# Designing a minibinder for translationally-controlled tumor protein homolog

Target, translationally-controlled tumor protein homolog: MLLYTDILSGDEMISDAYDLTLVDDVIYEADCAMITLGATAVNTGANASAEEAEEDLEDGEQKVNNVVNSFRLTATSFDKKSFLTYLKGYMKEIKTKLQETNPDRVAAFEKGAQTFAKKVVANFKDYEFYTGESMNPDGMIALLNYREDGTTPYFSFWKDGLKEVKL

Starting binder: GGKSAFELAVEFFPEFEERYKRMMKRLLRKLREKIEELKRKGEEEKIGDAFVEFIEQVPIEAYEVMVDILREQLFEEELERRLEQITQ

Computed backbone of the complex, before any changes:
């Protein structure tokens, strides 16, 4: 299994359990799903008596995004100005690392980043923003949106901000 | 007869129809999620209130879409400058 971690924070962001599609040359998109978590996992073989149902009676079900749950991503918020300010700093960090490791990619990274950022700003209300587990203010912000059907969620991650870790 | 407010918005504001469709899909998804939540909690009597709230949101959000488009048109050069700066 390949784990993808944030090169700036070290946070786990996504894995090859998800099909990653490259868009704008700089973004991996991963379709995800809303899943239901119970208050208890008693139906997995425990003796789930009526008394454990009492704890379930308080509202044992919640819907969560599977990527958010698996990688412990944390919701955060932005407006257009704060997002562009954050992104300028983030792009500078990624560009610095690319100049060290793959300088020929820098121009493509800059072009793709501008294309993607324009799309995000034009559709800003459609995006939800997530940090990794550490909530590192300089780390990657993963973006949640919905496909054209309005119901299929997908995450966007910066390709050049991810490091592969073989498990 | 005459043009509806929606038809005028589509004519006057570039991209309004596509943005309106995305807005409606987002609002309908949120309404569906709210209805499912109310059913899980056994609060089906509140579904009517959720629908009324959705109906009241639509014209407000549609107005905001038009304002956003107008702001982008009026400040297009500033926005392009900021977008270029994210890589500098």
């Amino acid at each position: 299994m390949l784990l993808y971690t944030d090169i700036l924070s070290g946070d786990e962001m996504i894995s090859d359990a998800y099909d990653l599609t490259l868009v704008d040359d700089v973004i991996y998109e991963a379709d995800c799903a809303m899943i239901t978590l119970g208050a208890t996992a008693v139906n997995t073989g425990a003796n789930a008596s009526a008394e454990e149902a009492e704890e379930d009676l308080e509202d044992g079900e919640q819907k969560v995004n599977n990527v958010v749950n698996s990688f412990r991503l944390t919701a955060t918020s932005f407006d257009k100005k704060s997002f562009l300010t954050y992104l300028k700093g983030y792009m500078k960090e990624i560009k610095t690392k690319l100049q060290e490791t793959n300088p020929d990619r820098v121009a493509a990274f800059e072009k793709g980043a501008q294309t993607f950022a324009k799309k995000v700003v034009a559709n800003f209300k459609d995006y939800e923003f997530y940090t990794g587990e550490s909530m590192n203010p300089d780390g990657m912000i993963a973006l949640l949106n919905y496909r054209e059907d309005g119901t299929t969620p997908y995450f966007s991650f910066w390709k050049d901000g991810l490091k592969e870790v073989k498990l | 007869g005459g043009k509806s407010a929606f038809e005028l918005a589509v004519e006057f504001f570039p991209e309004f129809e596509e943005r309106y469709k995305r807005m409606m899909k987002r609002l309908l998804r949120k309404l569906r999620e709210k209805i499912e939540e109310l059913k899980r909690k056994g609060e089906e009597e509140k579904i009517g209130d959720a629908f009324v709230e959705f109906i009241e949101q639509v014209p407000i959000e549609a107005y905001e879409v038009m304002v956003d488009i107008l702001r982008e048109q009026l400040f297009e050069e500033e926005l392009e400058r900021r977008l270029e700066q994210i890589t500098q």

All structures and outcomes here are predictions from a structural model, unconfirmed by measurement.

## Helix 1 and accompanying sites

Which direction does predicted binding move with glutamine in place of the binder's Lys25, leucine in place of Arg29 and serine in place of Glu64?

Prediction: Sharply downward, so the starting design remains the parent. In the parent, Lys25 hydrogen-bonds to the backbone of target Glu148, Arg29 rests against target Tyr146, and Glu64 forms a salt bridge with target Lys125. The candidate cannot be placed reliably, and any of these losses could be responsible.

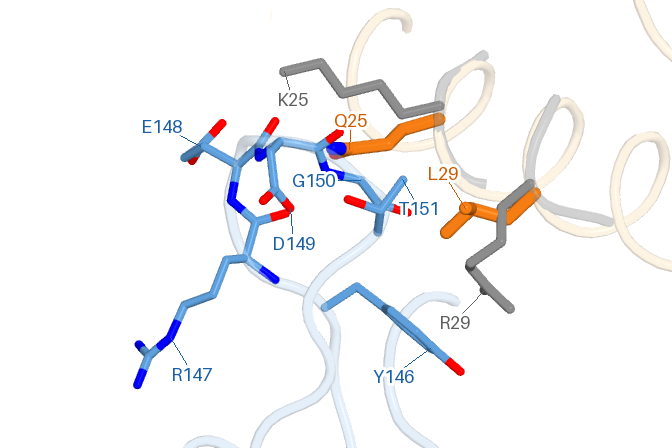
Gln25 and Leu29 overlaid on the parent's pose near target Tyr146 and Glu148, with old side chains gray, new ones orange and target residues blue. Each close-up shows one of several predicted models, with close polar atoms joined by dashes; the text counts only contacts that most of the models share.

Does the candidate with aspartate in place of Arg26 and tyrosine in place of Arg29 gain or lose predicted affinity?

Prediction: It loses a great deal and has no dependable binding position. Arg26 pairs with target Asp126, so aspartate probably turns attraction into repulsion. Disturbing Arg29's contact with target Tyr146 may also matter.

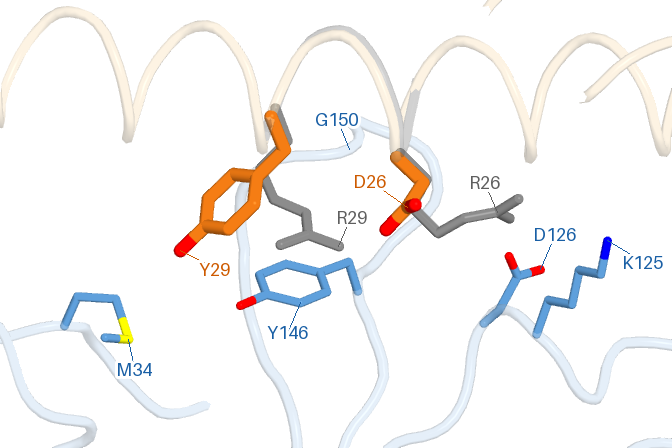
Asp26 and Tyr29 overlaid on the parent's pose near target Asp126 and Tyr146.

In the computational model, do isoleucine in place of Arg29 and threonine in place of Leu83 tighten or loosen the complex?

Prediction: They loosen it greatly, leaving its geometry uncertain. Leu83, on helix 3, lies against target Ala117 and Lys118, a surface that smaller, polar threonine may cover poorly. Its effect cannot be separated from that of removing Arg29.

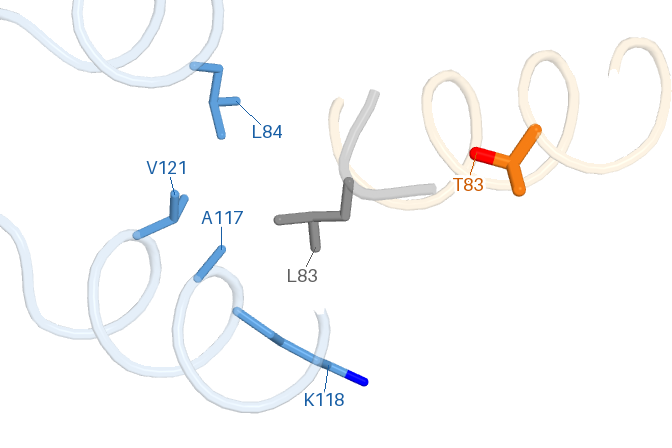
Thr83 overlaid on the parent's pose near target Ala117 and Lys118.

Glutamine in place of Asp49, glycine in place of Pro59 and valine in place of Ile86: keep or toss, for predicted binding?

Prediction: Either. Binding is about the same, and the parent stays. Positions 49 and 59 make no lasting target contact. Ile86 touches target Leu87, Met91 and Gln114, while valine, also nonpolar, touches target Leu87 and Lys88. Binder Glu61 loses its salt bridge to target Lys125 without evident net cost.

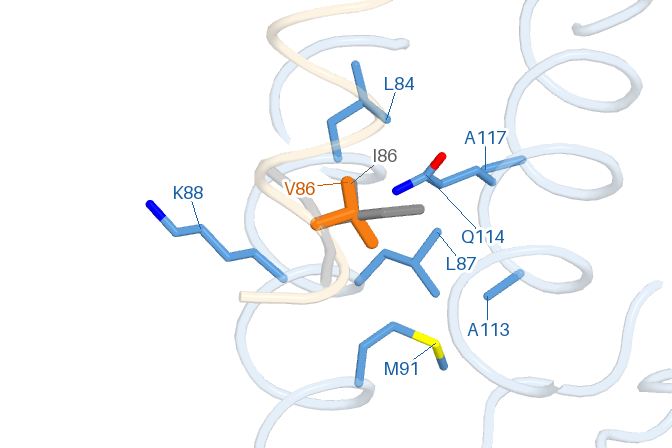
Valine in place of Ile86, near target Leu87, Lys88 and Met91.

What's the modelled verdict on isoleucine in place of both Pro14 and Lys25, with lysine in place of Leu28?

Prediction: Favorable: binding improves, and this candidate becomes the parent. Ile25 gives up lysine's hydrogen bond but still lies against target Glu148 and Gly150. Positions 14 and 28 make no steady contact, though removing proline may stabilize helix 1. Elsewhere, Arg26 gains a hydrogen bond to the backbone of target Lys125, Asp68 pairs with target Lys80, and Ile86 leaves target Gln114. No single replacement can take the credit.

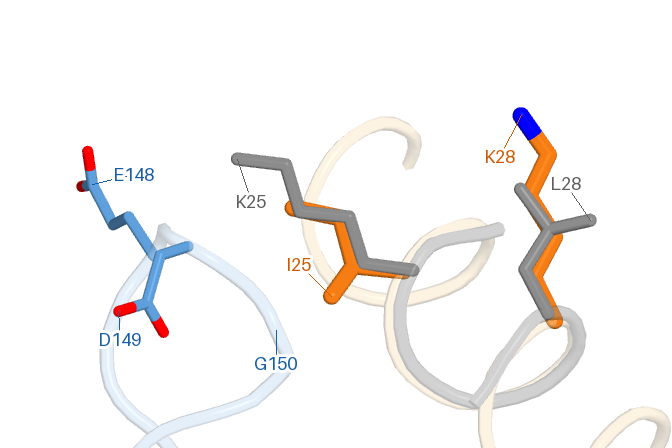
Replacements Ile25 and Lys28, with target Glu148 and Gly150.

## Helix 3 and the helix 1 arginines

Which way does predicted binding move with leucine in place of Arg82 and glutamate in place of Gln85?

Prediction: Downward. Arg82 has no steady partner and Gln85 only grazes target Lys88, whereas Leu82 meets target Leu84 and Glu85 forms a salt bridge with that lysine. These apparently suitable contacts do not explain the decline.

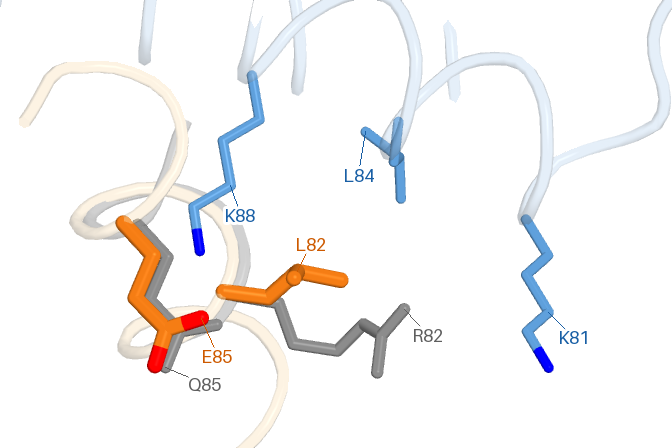
Replacements Leu82 and Glu85, near target Leu84 and Lys88.

Is affinity expected to rise or fall with methionine in place of Arg29, valine in place of Arg40 and phenylalanine in place of Ile86?

Prediction: It falls steeply, with no trustworthy placement. The original residues touch target Tyr146, Leu57 and Leu87, respectively. Phenylalanine may be too bulky for its site, but three contacts change together.

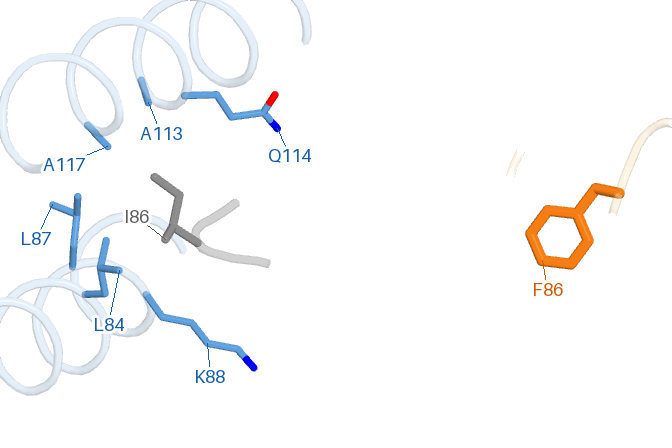
Phe86 overlaid on the parent's pose near target Leu87 and Lys88.

Do glutamine in place of Arg19 and aspartate in place of Ile86 tighten or loosen the modelled complex?

Prediction: They loosen it severely, and no clear arrangement emerges. Arg19 hydrogen-bonds to the backbone of target Ala122, which shorter glutamine may not reach. Aspartate brings a charge to Ile86's nonpolar contact with target Leu87, probably a poor match.

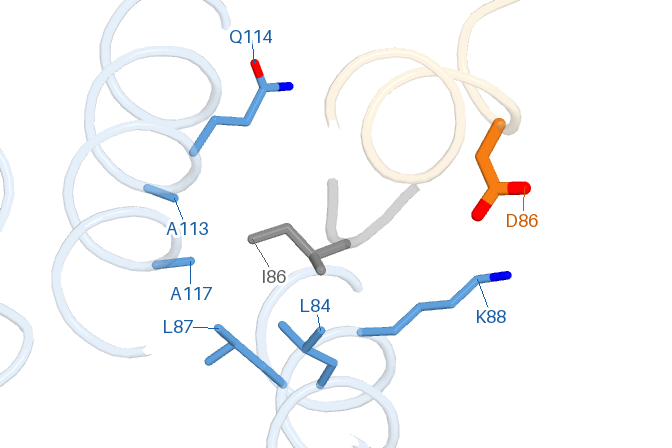
Asp86 overlaid on the parent's pose near target Leu84 and Leu87.

Methionine in place of Arg19 and valine in place of Leu83: keep or toss, for computed binding?

Prediction: Toss; binding worsens greatly, and the binder's position is uncertain. Methionine's side chain cannot donate arginine's hydrogen bond to target Ala122, and valine may be too short to match leucine's fit against target Ala117 and Lys118.

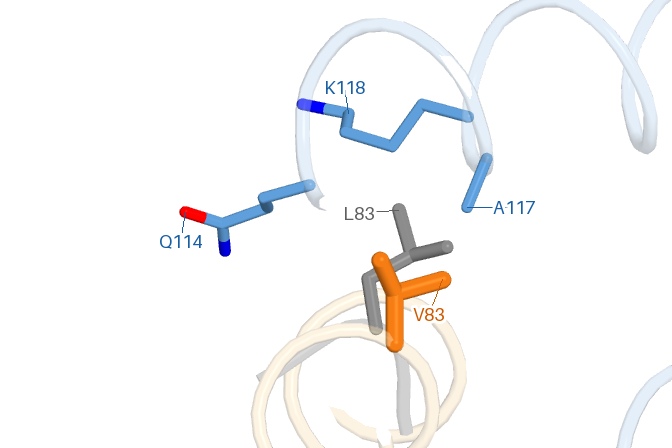
Valine in place of Leu83, near target Ala117 and Lys118.

Up, down or flat: how do asparagine in place of Arg22 and serine in place of Gln85 affect predicted binding?

Prediction: Up, and both pass into the new parent. Position 22 trades a salt bridge with target Asp126 for a hydrogen bond to target Asn123, while position 85 still just brushes target Lys88. A compact amide may suit this polar patch, although serine could contribute. The gain comes despite binder Glu18 approaching the similarly charged target Glu148.

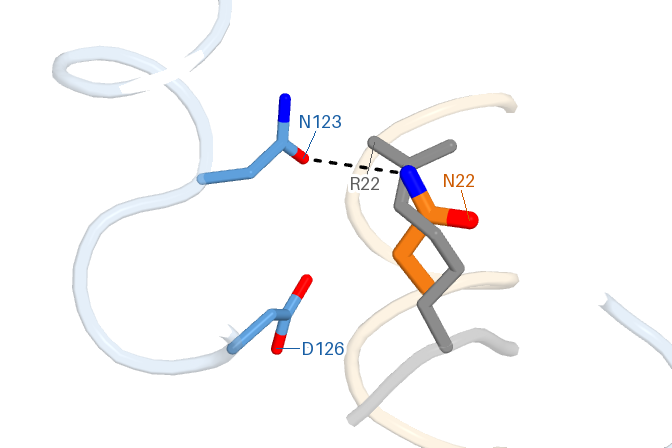
Asparagine in place of Arg22, near target Asn123 and Asp126.

## Helices 2 and 3

What's the computed verdict on isoleucine in place of Leu83 and valine in place of Ile86?

Prediction: Unfavorable, with weaker binding. Position 83 shifts from target Ala117 to Gln114 while retaining Lys118, and position 86 adds target Leu84 and Lys88 to Leu87. Binder Thr87 rearranges, losing hydrogen bonds to target Lys95 and Gln114, which may outweigh the new contacts.

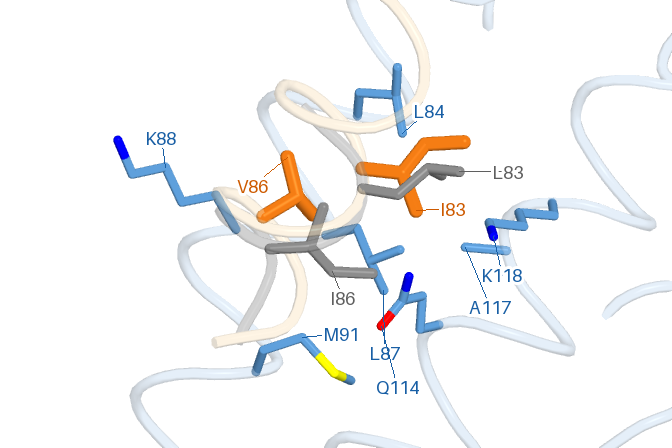
Replacements Ile83 and Val86, near target Leu87, Gln114 and Lys118.

Where does predicted binding go with arginine in place of Val52 and methionine in place of Arg82?

Prediction: Downward. Position 52 has no steady target contact either way, and methionine settles against target Leu84, which arginine only skims. The contacts leave the loss unexplained.

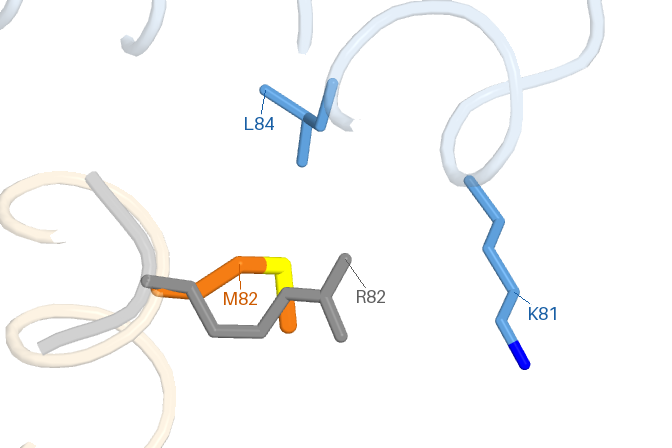
Methionine in place of Arg82, near target Lys81 and Leu84.

Does the candidate with tyrosine in place of both Arg26 and Asp68, and tryptophan in place of Ser85, gain or lose modelled affinity?

Prediction: It loses heavily and cannot be positioned with confidence. Neutral tyrosines remove two salt bridges, Arg26 to target Asp126 and Asp68 to target Lys80. That is a plausible cause, though tryptophan also adds bulk beside target Lys88.

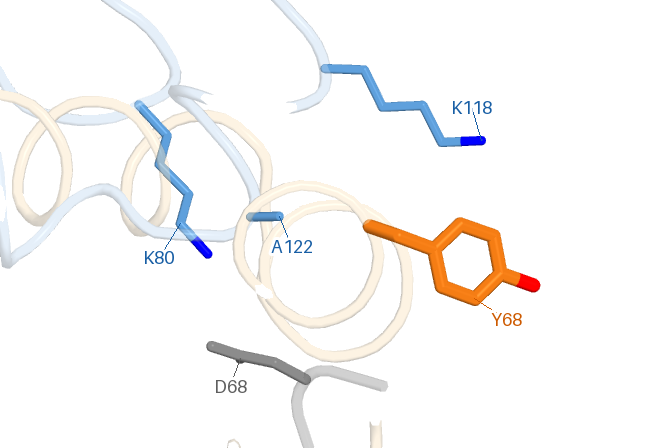
Tyr68 overlaid on the parent's pose near target Lys80.

In the model, do tyrosine in place of Leu79 and isoleucine in place of Leu83 tighten or loosen the complex?

Prediction: They tighten it, and both join the parent. Leu79 has no steady contact, whereas tyrosine lightly touches target Lys118 and Val121. Ile83 again exchanges target Ala117 for Gln114, and Arg82 now rests on target Leu84. Since Ile83 also appears in a weaker candidate with Val86, its companions seem to matter.

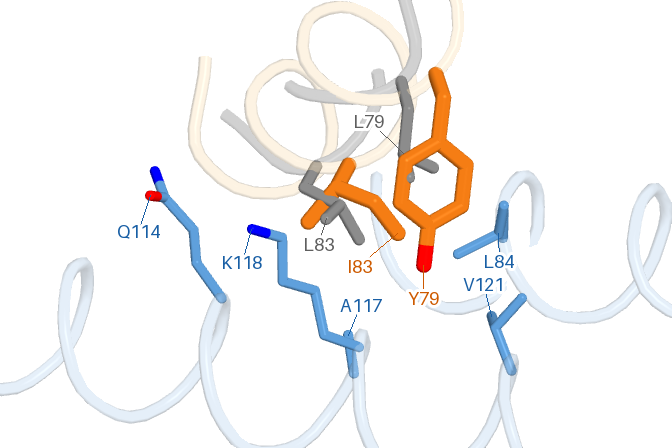
Replacements Tyr79 and Ile83, near target Gln114, Lys118 and Val121.

## Around target Glu148 and Lys80

Threonine in place of Ile25, isoleucine in place of Arg40 and methionine in place of Ser85: keep or toss, for expected binding?

Prediction: Toss; binding worsens. Threonine only skims target Glu148, where isoleucine sits snugly, so lost packing may contribute. Position 40 moves from target Leu57 to target Glu61, and position 85 remains at the fringe of target Lys88.

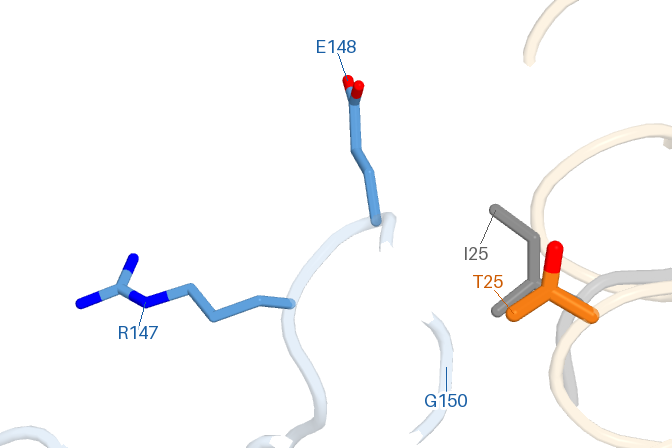
Threonine in place of Ile25, near target Glu148 and Gly150.

Up, down or flat: what happens to predicted binding with arginine in place of Asp68 and tryptophan in place of Tyr79?

Prediction: Far down. Arginine puts a positive charge beside target Lys80, where aspartate forms a salt bridge. Tryptophan makes fuller contact than tyrosine, against target Lys80, Leu84 and Val121, but binder Arg82 loses its packing and Thr87 its hydrogen bond to target Lys95. Repulsion is a likely cause, although tryptophan may share responsibility.

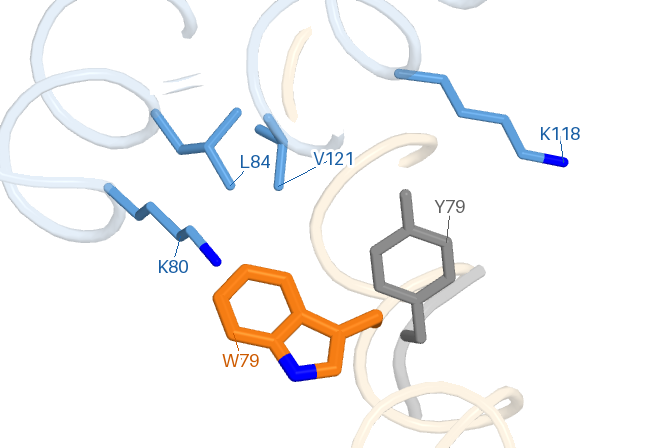
Tryptophan in place of Tyr79, near target Lys80, Leu84 and Val121.

## The whole interface

The best design carries Ile14, Asn22, Ile25, Lys28, Tyr79, Ile83 and Ser85. It is predicted to bind far better than the start, with a confidently modelled interface.

Final binder: GGKSAFELAVEFFIEFEERYKNMMIRLKRKLREKIEELKRKGEEEKIGDAFVEFIEQVPIEAYEVMVDILREQLFEEEYERRIESITQ

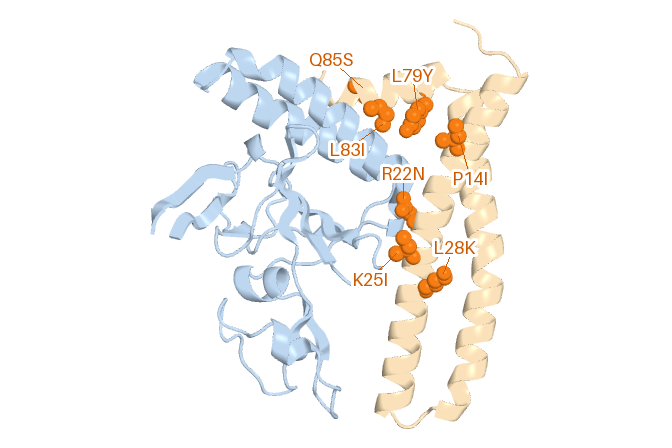
The final complex, with the target pale blue, the binder pale orange and side chains that differ from the start as orange spheres.

The predictions favor complementary charges: binder Arg26 against target Asp126, Lys21 against target Glu148, Asp68 against target Lys80, and binder Glu61 and Glu64 against target Lys125. On helix 1, the favored combination includes a small amide at 22 for target Asn123, a nonpolar side chain at 25 beside target Glu148, and long arginines at 19, 29 and 40 for target Ala122, Tyr146 and Leu57.

On helix 3, they favor leucine or isoleucine at 83 against target Lys118, the latter alongside Tyr79. Isoleucine suits position 86 against target Leu87, with valine tolerated in one setting, and Thr87 supplies hydrogen bonds to target Lys95 and Gln114.

The predictions discourage removing or reversing the charges at 26 and 68, replacing Arg19 or Arg29, shrinking position 83, and placing a charged or aromatic residue at 86. Candidates with leucine or methionine at 82 also fare worse despite added contact. Because every candidate combines replacements, each preference remains an inference.